# Side-chain swaps in an antibody Fv against an HxlR-type protein

The target is an HTH hxlR-type domain-containing protein from Bacillales: MNSPYSQKIVQPDISLTICGYSKVLEIVSNKWTGLVIYAMEDGIIRYGDMRRRIEGISKKMLTQTLRQLERDGLVNRKITPAVPPIVEYSLSGLGESLLVPMKALNQWTKENYSQVELARENYDRINSGE

The starting Fv, with VH and VL each numbered sequentially: VH: EVQLVESGGGLVQPGGSLRLSCAASGFTFSKYEMNWVRQAPGKGLEWVSWISLGGDLTYYADSVKGRFTISRDNAKNSLSLQMNSLRDEDTAVYYCARELEYDFGFTIDVWGQGTTVTVSS VL: DIQMTQSPSSVSASVGDRVTITCRASQGIYDNVAWYQQKPGKAPKFLIYAASRLQSGVPSRFSGSGSGTDFTLTISSLQPEDFATYYCLQTYDDFETFGGGTKVEIK

Here is the predicted structure of the unmutated complex.
Amino acid sequence: MNSPYSQKIVQPDISLTICGYSKVLEIVSNKWTGLVIYAMEDGIIRYGDMRRRIEGISKKMLTQTLRQLERDGLVNRKITPAVPPIVEYSLSGLGESLLVPMKALNQWTKENYSQVELARENYDRINSGE
Amino acid sequence: EVQLVESGGGLVQPGGSLRLSCAASGFTFSKYEMNWVRQAPGKGLEWVSWISLGGDLTYYADSVKGRFTISRDNAKNSLSLQMNSLRDEDTAVYYCARELEYDFGFTIDVWGQGTTVTVSS
Amino acid sequence: DIQMTQSPSSVSASVGDRVTITCRASQGIYDNVAWYQQKPGKAPKFLIYAASRLQSGVPSRFSGSGSGTDFTLTISSLQPEDFATYYCLQTYDDFETFGGGTKVEIK
Repeated sequence: MNSPYSQKIVQPDISLTICGYSKVLEIVSNKWTGLVIYAMEDGIIRYGDMRRRIEGISKKMLTQTLRQLERDGLVNRKITPAVPPIVEYSLSGLGESLLVPMKALNQWTKENYSQVELARENYDRINSGE
Repeated sequence: EVQLVESGGGLVQPGGSLRLSCAASGFTFSKYEMNWVRQAPGKGLEWVSWISLGGDLTYYADSVKGRFTISRDNAKNSLSLQMNSLRDEDTAVYYCARELEYDFGFTIDVWGQGTTVTVSS
Repeated sequence: DIQMTQSPSSVSASVGDRVTITCRASQGIYDNVAWYQQKPGKAPKFLIYAASRLQSGVPSRFSGSGSGTDFTLTISSLQPEDFATYYCLQTYDDFETFGGGTKVEIK
């Protein structure tokens, strides 16, 4: 007969390395990645136009971000033969689907972040050692 | 034919000012970022400044930051470089240069013939 | 700023020689390197972009290679018109940087 009091081995059951969630979180938590995705929400755009619309982004950061997004299948690049060549960027179908959860998070932030700030201020006031 | 023609160079005393101009023709000027590049006598090329399509974003080399101002007038197809507080080390040939976008990068593809600035007592 | 260390500073060569010029970037810049040729008293001439892509009208004896930090310009068989100074340029950063130049001289 088996003992009813077998010792249970406790294992971590919350991990950022399980599946793609942690990878997607890395994508959306980078401030430049989110802003670059938003720069394409209204459709096709050129590299230079993204650089102008995204305050403070360097060429280095925009290039790194676009290469990563293309590597992850979230962004398409189109080159039209012309003089000069016309190089345009757009969200893929997968990239457009990612906008939905991103917009939901942004909407929550718009509605609630002032409450977060107030809570932080109240905490800091109470714990300042009055 | 794509052309860039610089003007406004000359002799100036240290502490003086000059304004360089570059006339662009043969292409849609407003669709290209633009650069200034200089070359001191017997020396190599030195990037000086860059300006965005609309003129609202600019970058400068540390050696000229705060003294030089790049600007553009897309209606007149002209690029300008206002140079203030000039120093002996600013003596150079100044080139107007067009930037070309490719895949994930840019390069300088078209150069003007240059205009000479001499800063001397 | 990204530094571009170009070497050698000069090379003496004869017509028909193979000439190799290198640039090293102080950090990874993918393929964001261009090469220019300049003769005395003239504006620079655009040769190569994206490390290895030849501009239209550039002779096929010119070639470029490299990615990341190490880049090379090669002239496979030097011609009389190739005696000039050569510069690399990185355009990866907003603050662009030329290499110091390599003068190719008649031996």

Every structure here, and every gain or loss in binding, is computed rather than measured.

## VL aspartate 94 to threonine

Q: Is VL aspartate 94 to threonine a good or bad idea for binding?

A: A bad idea: predicted binding drops sharply. In CDR-L3, Asp94 forms a salt bridge with target Arg51, lies against Ser58 and Lys59, and hydrogen-bonds to the Lys59 backbone. The mutant cannot be placed reliably, so its contacts are unknown, but neutral, branched threonine probably suits this basic patch poorly.

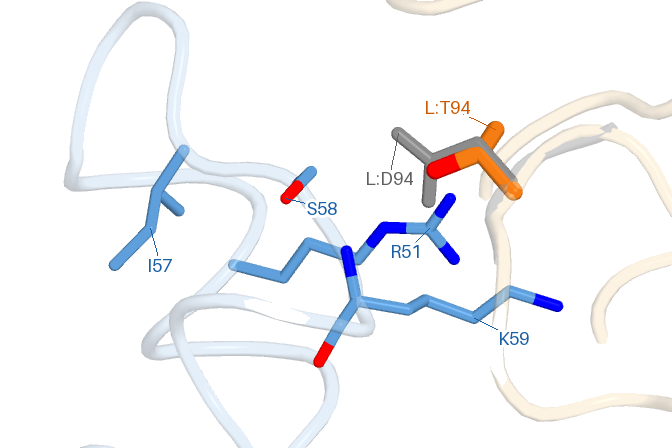
VL aspartate 94 (gray) to threonine (orange), overlaid on the earlier pose, with target Arg51, Ile57, Ser58 and Lys59 in blue. Each close-up shows one of several predicted models, with close polar atoms joined by dashes; the discussion ignores those that don't recur across predictions.

## VH leucine 57 to lysine

Q: Is VH leucine 57 to lysine likely to reinforce the interaction?

A: Yes, it is predicted to. Leu57 in CDR-H2 has no lasting contact, whereas lysine grazes target Arg51 and Ile57. VH Asp103 also gains contact with target Val87. A polar side chain may suit this edge better. The mutant becomes the working design.

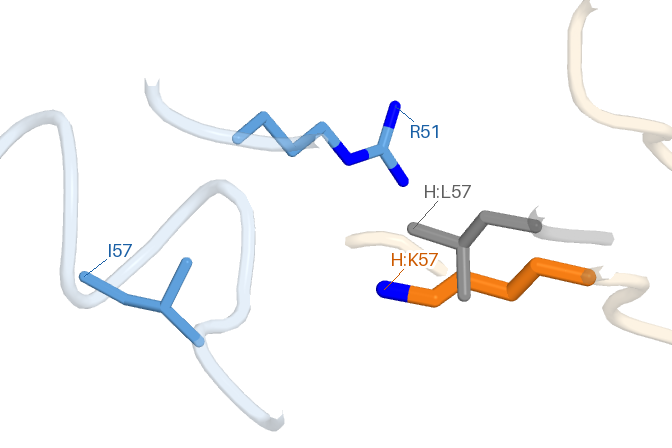
VH leucine 57 to lysine, with target Arg51 and Ile57.

## VH glutamate 101 to proline

Q: Does VH glutamate 101 to proline disrupt association with the target?

A: Yes, modelled association weakens. Glu101 in CDR-H3 pairs with target Arg46 and hydrogen-bonds to the backbone of Tyr47 and Gly48. Proline's side chain can do neither and finds no stable partner, which likely explains the loss. Glutamate stays.

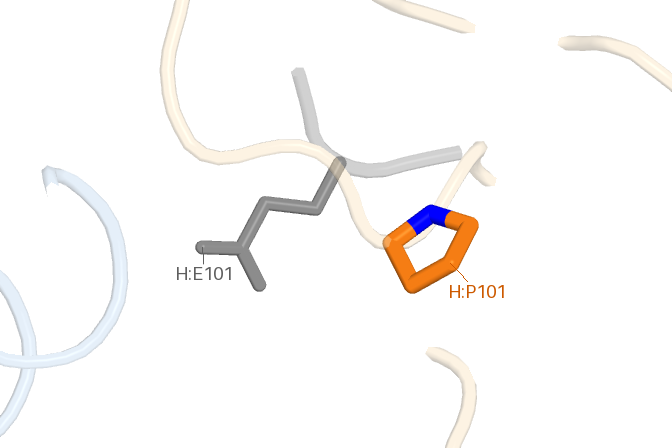
VH glutamate 101 to proline, with the old binder overlaid on the new pose.

## VL tyrosine 92 to tryptophan

Q: VL tyrosine 92 to tryptophan: good idea or bad?

A: Bad, with a large fall in predicted binding. Tyr92 in CDR-L3 rests on target Lys60 and Thr63 and hydrogen-bonds to Gln64 and, backbone to backbone, to Lys60. No trustworthy pose emerges with tryptophan, which lacks the hydroxyl and may be too bulky. Tyrosine stays.

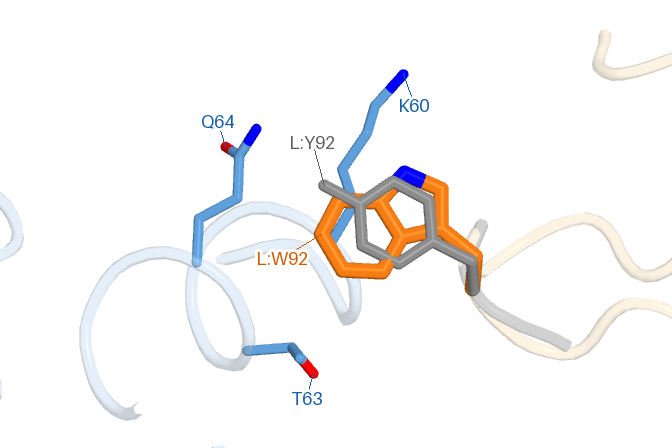
VL tyrosine 92 to tryptophan, with target Lys60, Thr63 and Gln64.

## VH glycine 105 to asparagine

Q: Should we expect VH glycine 105 to asparagine to strengthen the interaction?

A: Yes, the computed interaction is stronger. Gly105 in CDR-H3 only brushes target Tyr47, and asparagine makes no persistent contact, so the benefit may come through loop shape. VH Tyr102 now meets target Pro85 and Val87, although VH Glu101 loses its bonds to target Arg46 and Tyr47. Asn105 joins the working design.

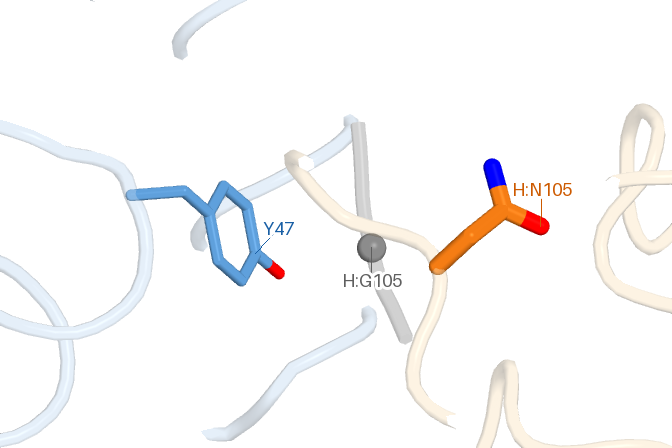
VH glycine 105 to asparagine, with target Tyr47.

## VH tryptophan 50 to phenylalanine and VL tyrosine 92 to histidine

Q: Do VH tryptophan 50 to phenylalanine and VL tyrosine 92 to histidine together disrupt association?

A: Yes, predicted association suffers. Either ring at VH 50, in CDR-H2, lies against target Arg51. VL His92 keeps target Lys60 but loses tyrosine's contact with Thr63 and hydrogen bond to Gln64. That suggests histidine is too short, though neither swap is tested alone. Both are dropped.

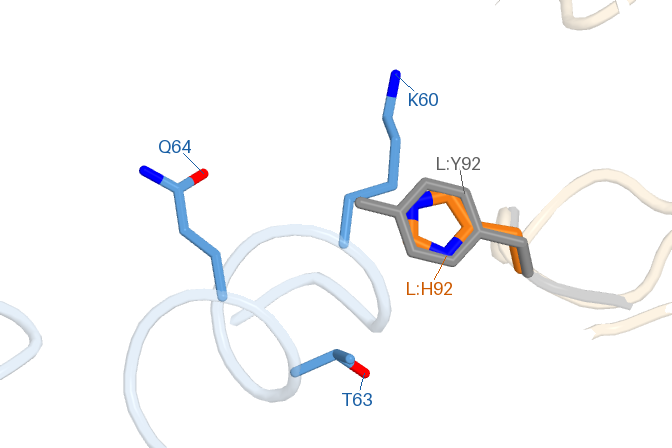
VL tyrosine 92 to histidine, with target Lys60, Thr63 and Gln64.

## VH tyrosine 102 to histidine and aspartate 103 to leucine

Q: Is it a good idea to combine VH tyrosine 102 to histidine with VH aspartate 103 to leucine?

A: No, predicted affinity plunges. In CDR-H3, Tyr102 covers target Pro84, Pro85 and Val87, while histidine just skims Pro85. VH Leu103 still meets target Val87 but loses aspartate's salt bridge to Arg77 and hydrogen bond to Tyr89. Either swap could be responsible, and neither is kept.

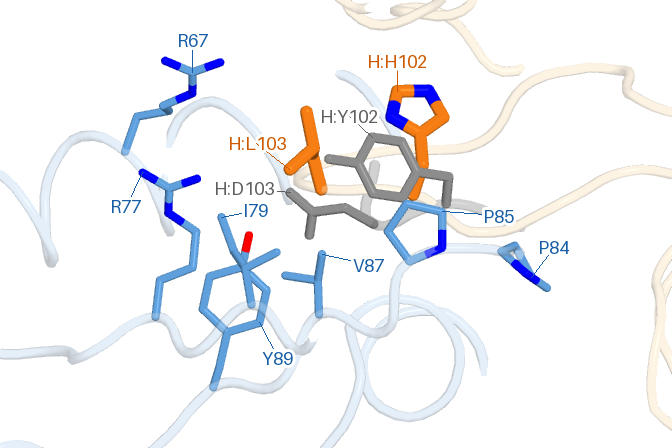
VH tyrosine 102 to histidine and aspartate 103 to leucine, with target residues including Arg77, Pro84, Pro85, Val87 and Tyr89.

## VH tyrosine 102 to proline

Q: Is the interaction likely to be reinforced by VH tyrosine 102 to proline?

A: No, it is predicted to be severely undermined. Proline leaves the target's nonpolar Pro84, Pro85 and Val87 patch and scarcely reaches Tyr47 and Gly48. VH Asp103 also trades its bonds to target Arg77 and Tyr89 for a salt bridge with Arg46, suggesting that proline redirects the loop. Tyrosine stays.

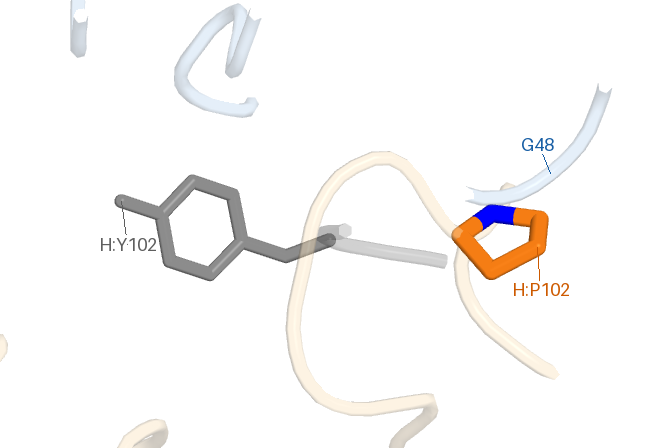
VH tyrosine 102 to proline near target Gly48, with the old binder overlaid on the new pose.

## VH glutamate 101 to proline, alongside Asn105

Q: With VH Asn105 now present, does VH glutamate 101 to proline disrupt association?

A: Yes, and this time the predicted loss is large. Glu101 now pairs with target Arg52 and hydrogen-bonds to the Gly48 backbone. Proline removes the carboxylate behind these bonds, and the complex cannot be modelled with confidence. The working design is unchanged.

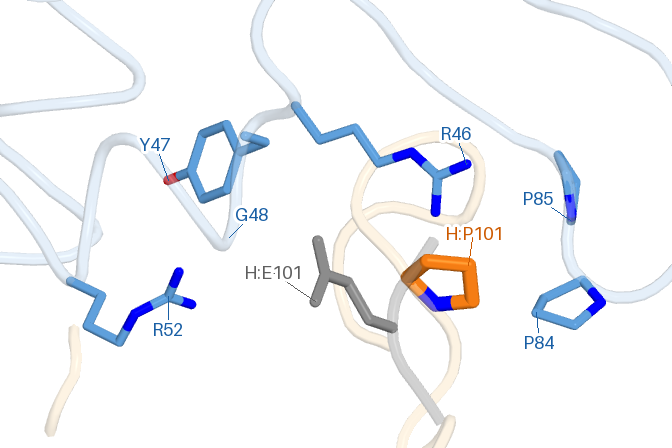
VH glutamate 101 to proline, with target residues including Arg46, Tyr47, Gly48 and Arg52.

## VH glutamate 101 to alanine

Q: How about VH glutamate 101 to alanine: good idea or bad?

A: Bad: computed binding falls steeply. Alanine loses the bonds to target Gly48 and Arg52 and holds nothing in their place. Since it lacks proline's backbone constraint, the glutamate side chain itself appears to matter, and it is retained.

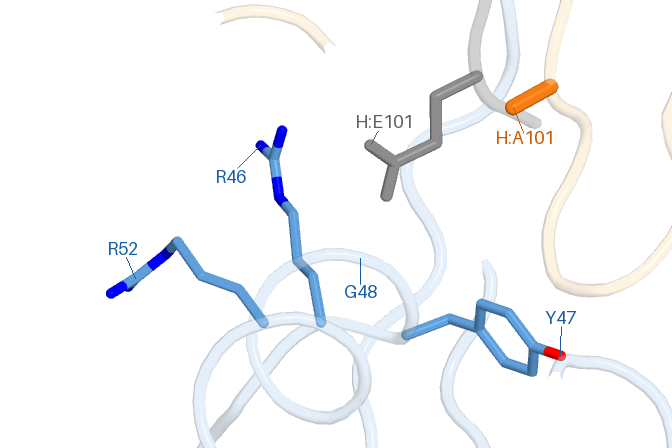
VH glutamate 101 to alanine, with target Arg46, Tyr47, Gly48 and Arg52.

## VH glutamate 101 to glutamine and VL asparagine 32 to aspartate

Q: Are VH glutamate 101 to glutamine and VL asparagine 32 to aspartate likely to reinforce the interaction?

A: No, it is expected to be far weaker. VH Gln101 leans on target Tyr47 instead of bonding to Gly48 and Arg52. VL Asp32 in CDR-L1 just reaches target Arg67, where asparagine has no regular contact. Losing the charge at VH 101 may hurt, but two swaps and a shifted pose leave the cause open. Neither is kept.

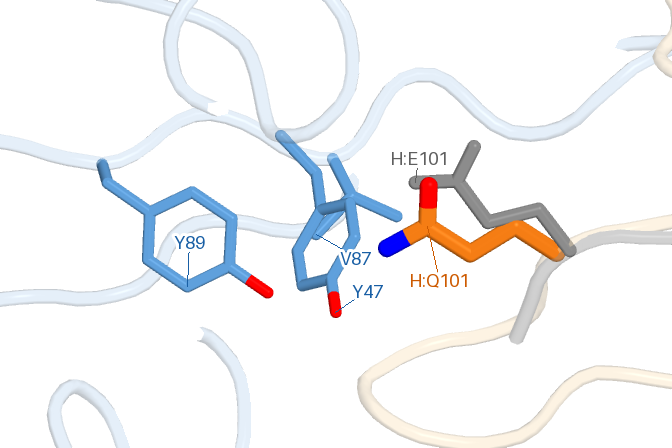
VH glutamate 101 to glutamine near target Tyr47, Val87 and Tyr89, with the old binder overlaid on the new pose.

## VH phenylalanine 104 to tyrosine and VL tyrosine 49 to tryptophan

Q: Do VH phenylalanine 104 to tyrosine and VL tyrosine 49 to tryptophan disrupt association?

A: No, they are predicted to promote it. Tyr104 in CDR-H3 preserves the ring's contacts with target Tyr47, Thr63 and Arg67 and adds a hydrogen bond to Arg67, plausibly through its hydroxyl. In the VL framework, Trp49 gives up tyrosine's contact with target Pro84. Elsewhere, VH Glu33 and Glu101 gain salt bridges to target Arg51, and VH Glu99 to target Lys59. The credit cannot be divided, and both swaps enter the working design.

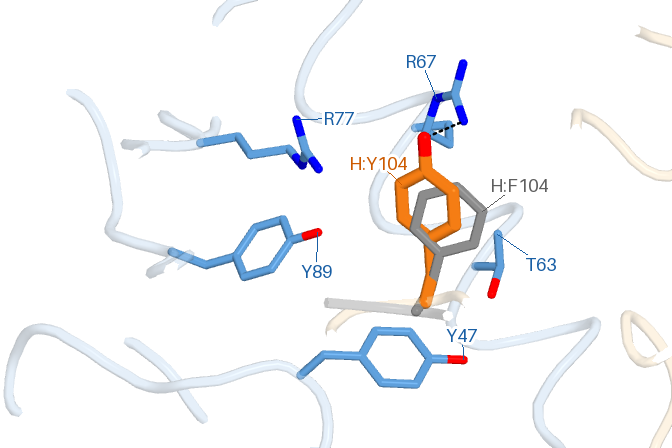
VH phenylalanine 104 to tyrosine, with target Tyr47, Thr63, Arg67, Arg77 and Tyr89.

## VL threonine 91 to aspartate

Q: Is VL threonine 91 to aspartate a good idea for binding?

A: No, predicted binding drops. Both residues make the same backbone hydrogen bond from CDR-L3 to target Lys59, so the local contact does not explain it. The cost may be indirect, as the three salt bridges just gained disappear. Threonine stays.

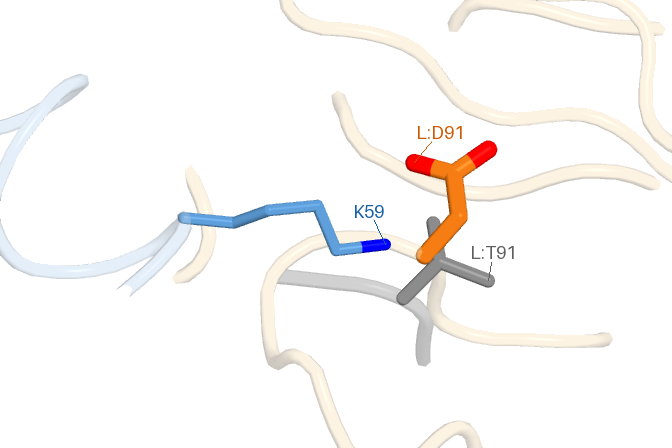
VL threonine 91 to aspartate, with target Lys59.

## VH asparagine 105 to glycine

Q: Is the reverse swap, VH asparagine 105 to glycine, likely to reinforce the interaction?

A: No, the modelled interaction is much weaker. Glycine regains a faint touch on target Tyr47, but VH Glu33 and Glu99 lose their salt bridges to target Arg51 and Lys59, respectively, as other contacts rearrange. Asparagine, without a firm target contact of its own, may steady the loop. It is kept.

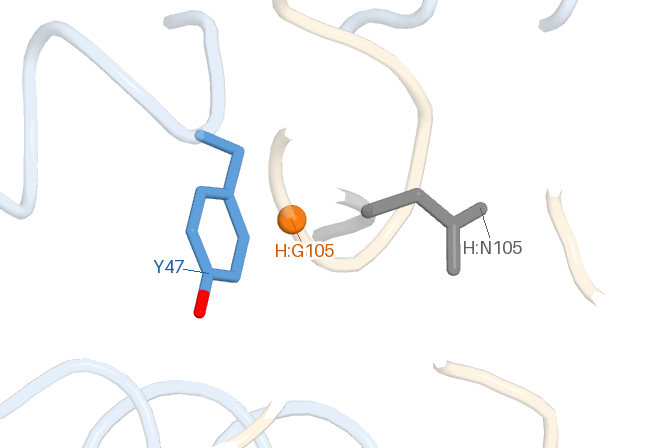
VH asparagine 105 to glycine, with target Tyr47.

## What this target wants from a binder

The best design carries VH leucine 57 to lysine, phenylalanine 104 to tyrosine and glycine 105 to asparagine, plus VL tyrosine 49 to tryptophan. It is predicted to bind far better than the start, with moderate confidence in its interface.

Its sequence: VH: EVQLVESGGGLVQPGGSLRLSCAASGFTFSKYEMNWVRQAPGKGLEWVSWISLGGDKTYYADSVKGRFTISRDNAKNSLSLQMNSLRDEDTAVYYCARELEYDYNFTIDVWGQGTTVTVSS VL: DIQMTQSPSSVSASVGDRVTITCRASQGIYDNVAWYQQKPGKAPKFLIWAASRLQSGVPSRFSGSGSGTDFTLTISSLQPEDFATYYCLQTYDDFETFGGGTKVEIK

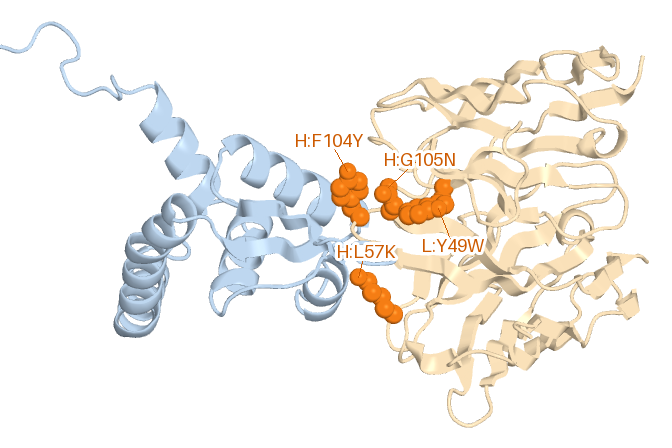
The final complex, with the target pale blue, the binder pale orange and side chains that differ from the start as orange spheres.

The predictions favor well-placed acids against this basic surface: VH Glu33 and Glu101 for target Arg51 and Arg52, VH Asp103 for target Arg77, and VH Glu99, VL Asp94 and VL Glu96 around target Lys59.

They also favor tyrosines that both pack and hydrogen-bond: VH Tyr102 at target Pro84 and Pro85, VH Tyr104 at target Tyr47, Thr63 and Arg67, and VL Tyr92 at target Lys60, Thr63 and Gln64. Lysine is preferred to leucine at VH 57, where it ends up bonding to the target Ile57 backbone, and asparagine to glycine at VH 105.

They argue against proline at VH 101 or 102, removing the acid at VH 101 or VL 94, and enlarging the ring at VL 92. Extra negative charge is not automatically useful either, as aspartate at VL 91 lowers predicted binding even beside a target lysine.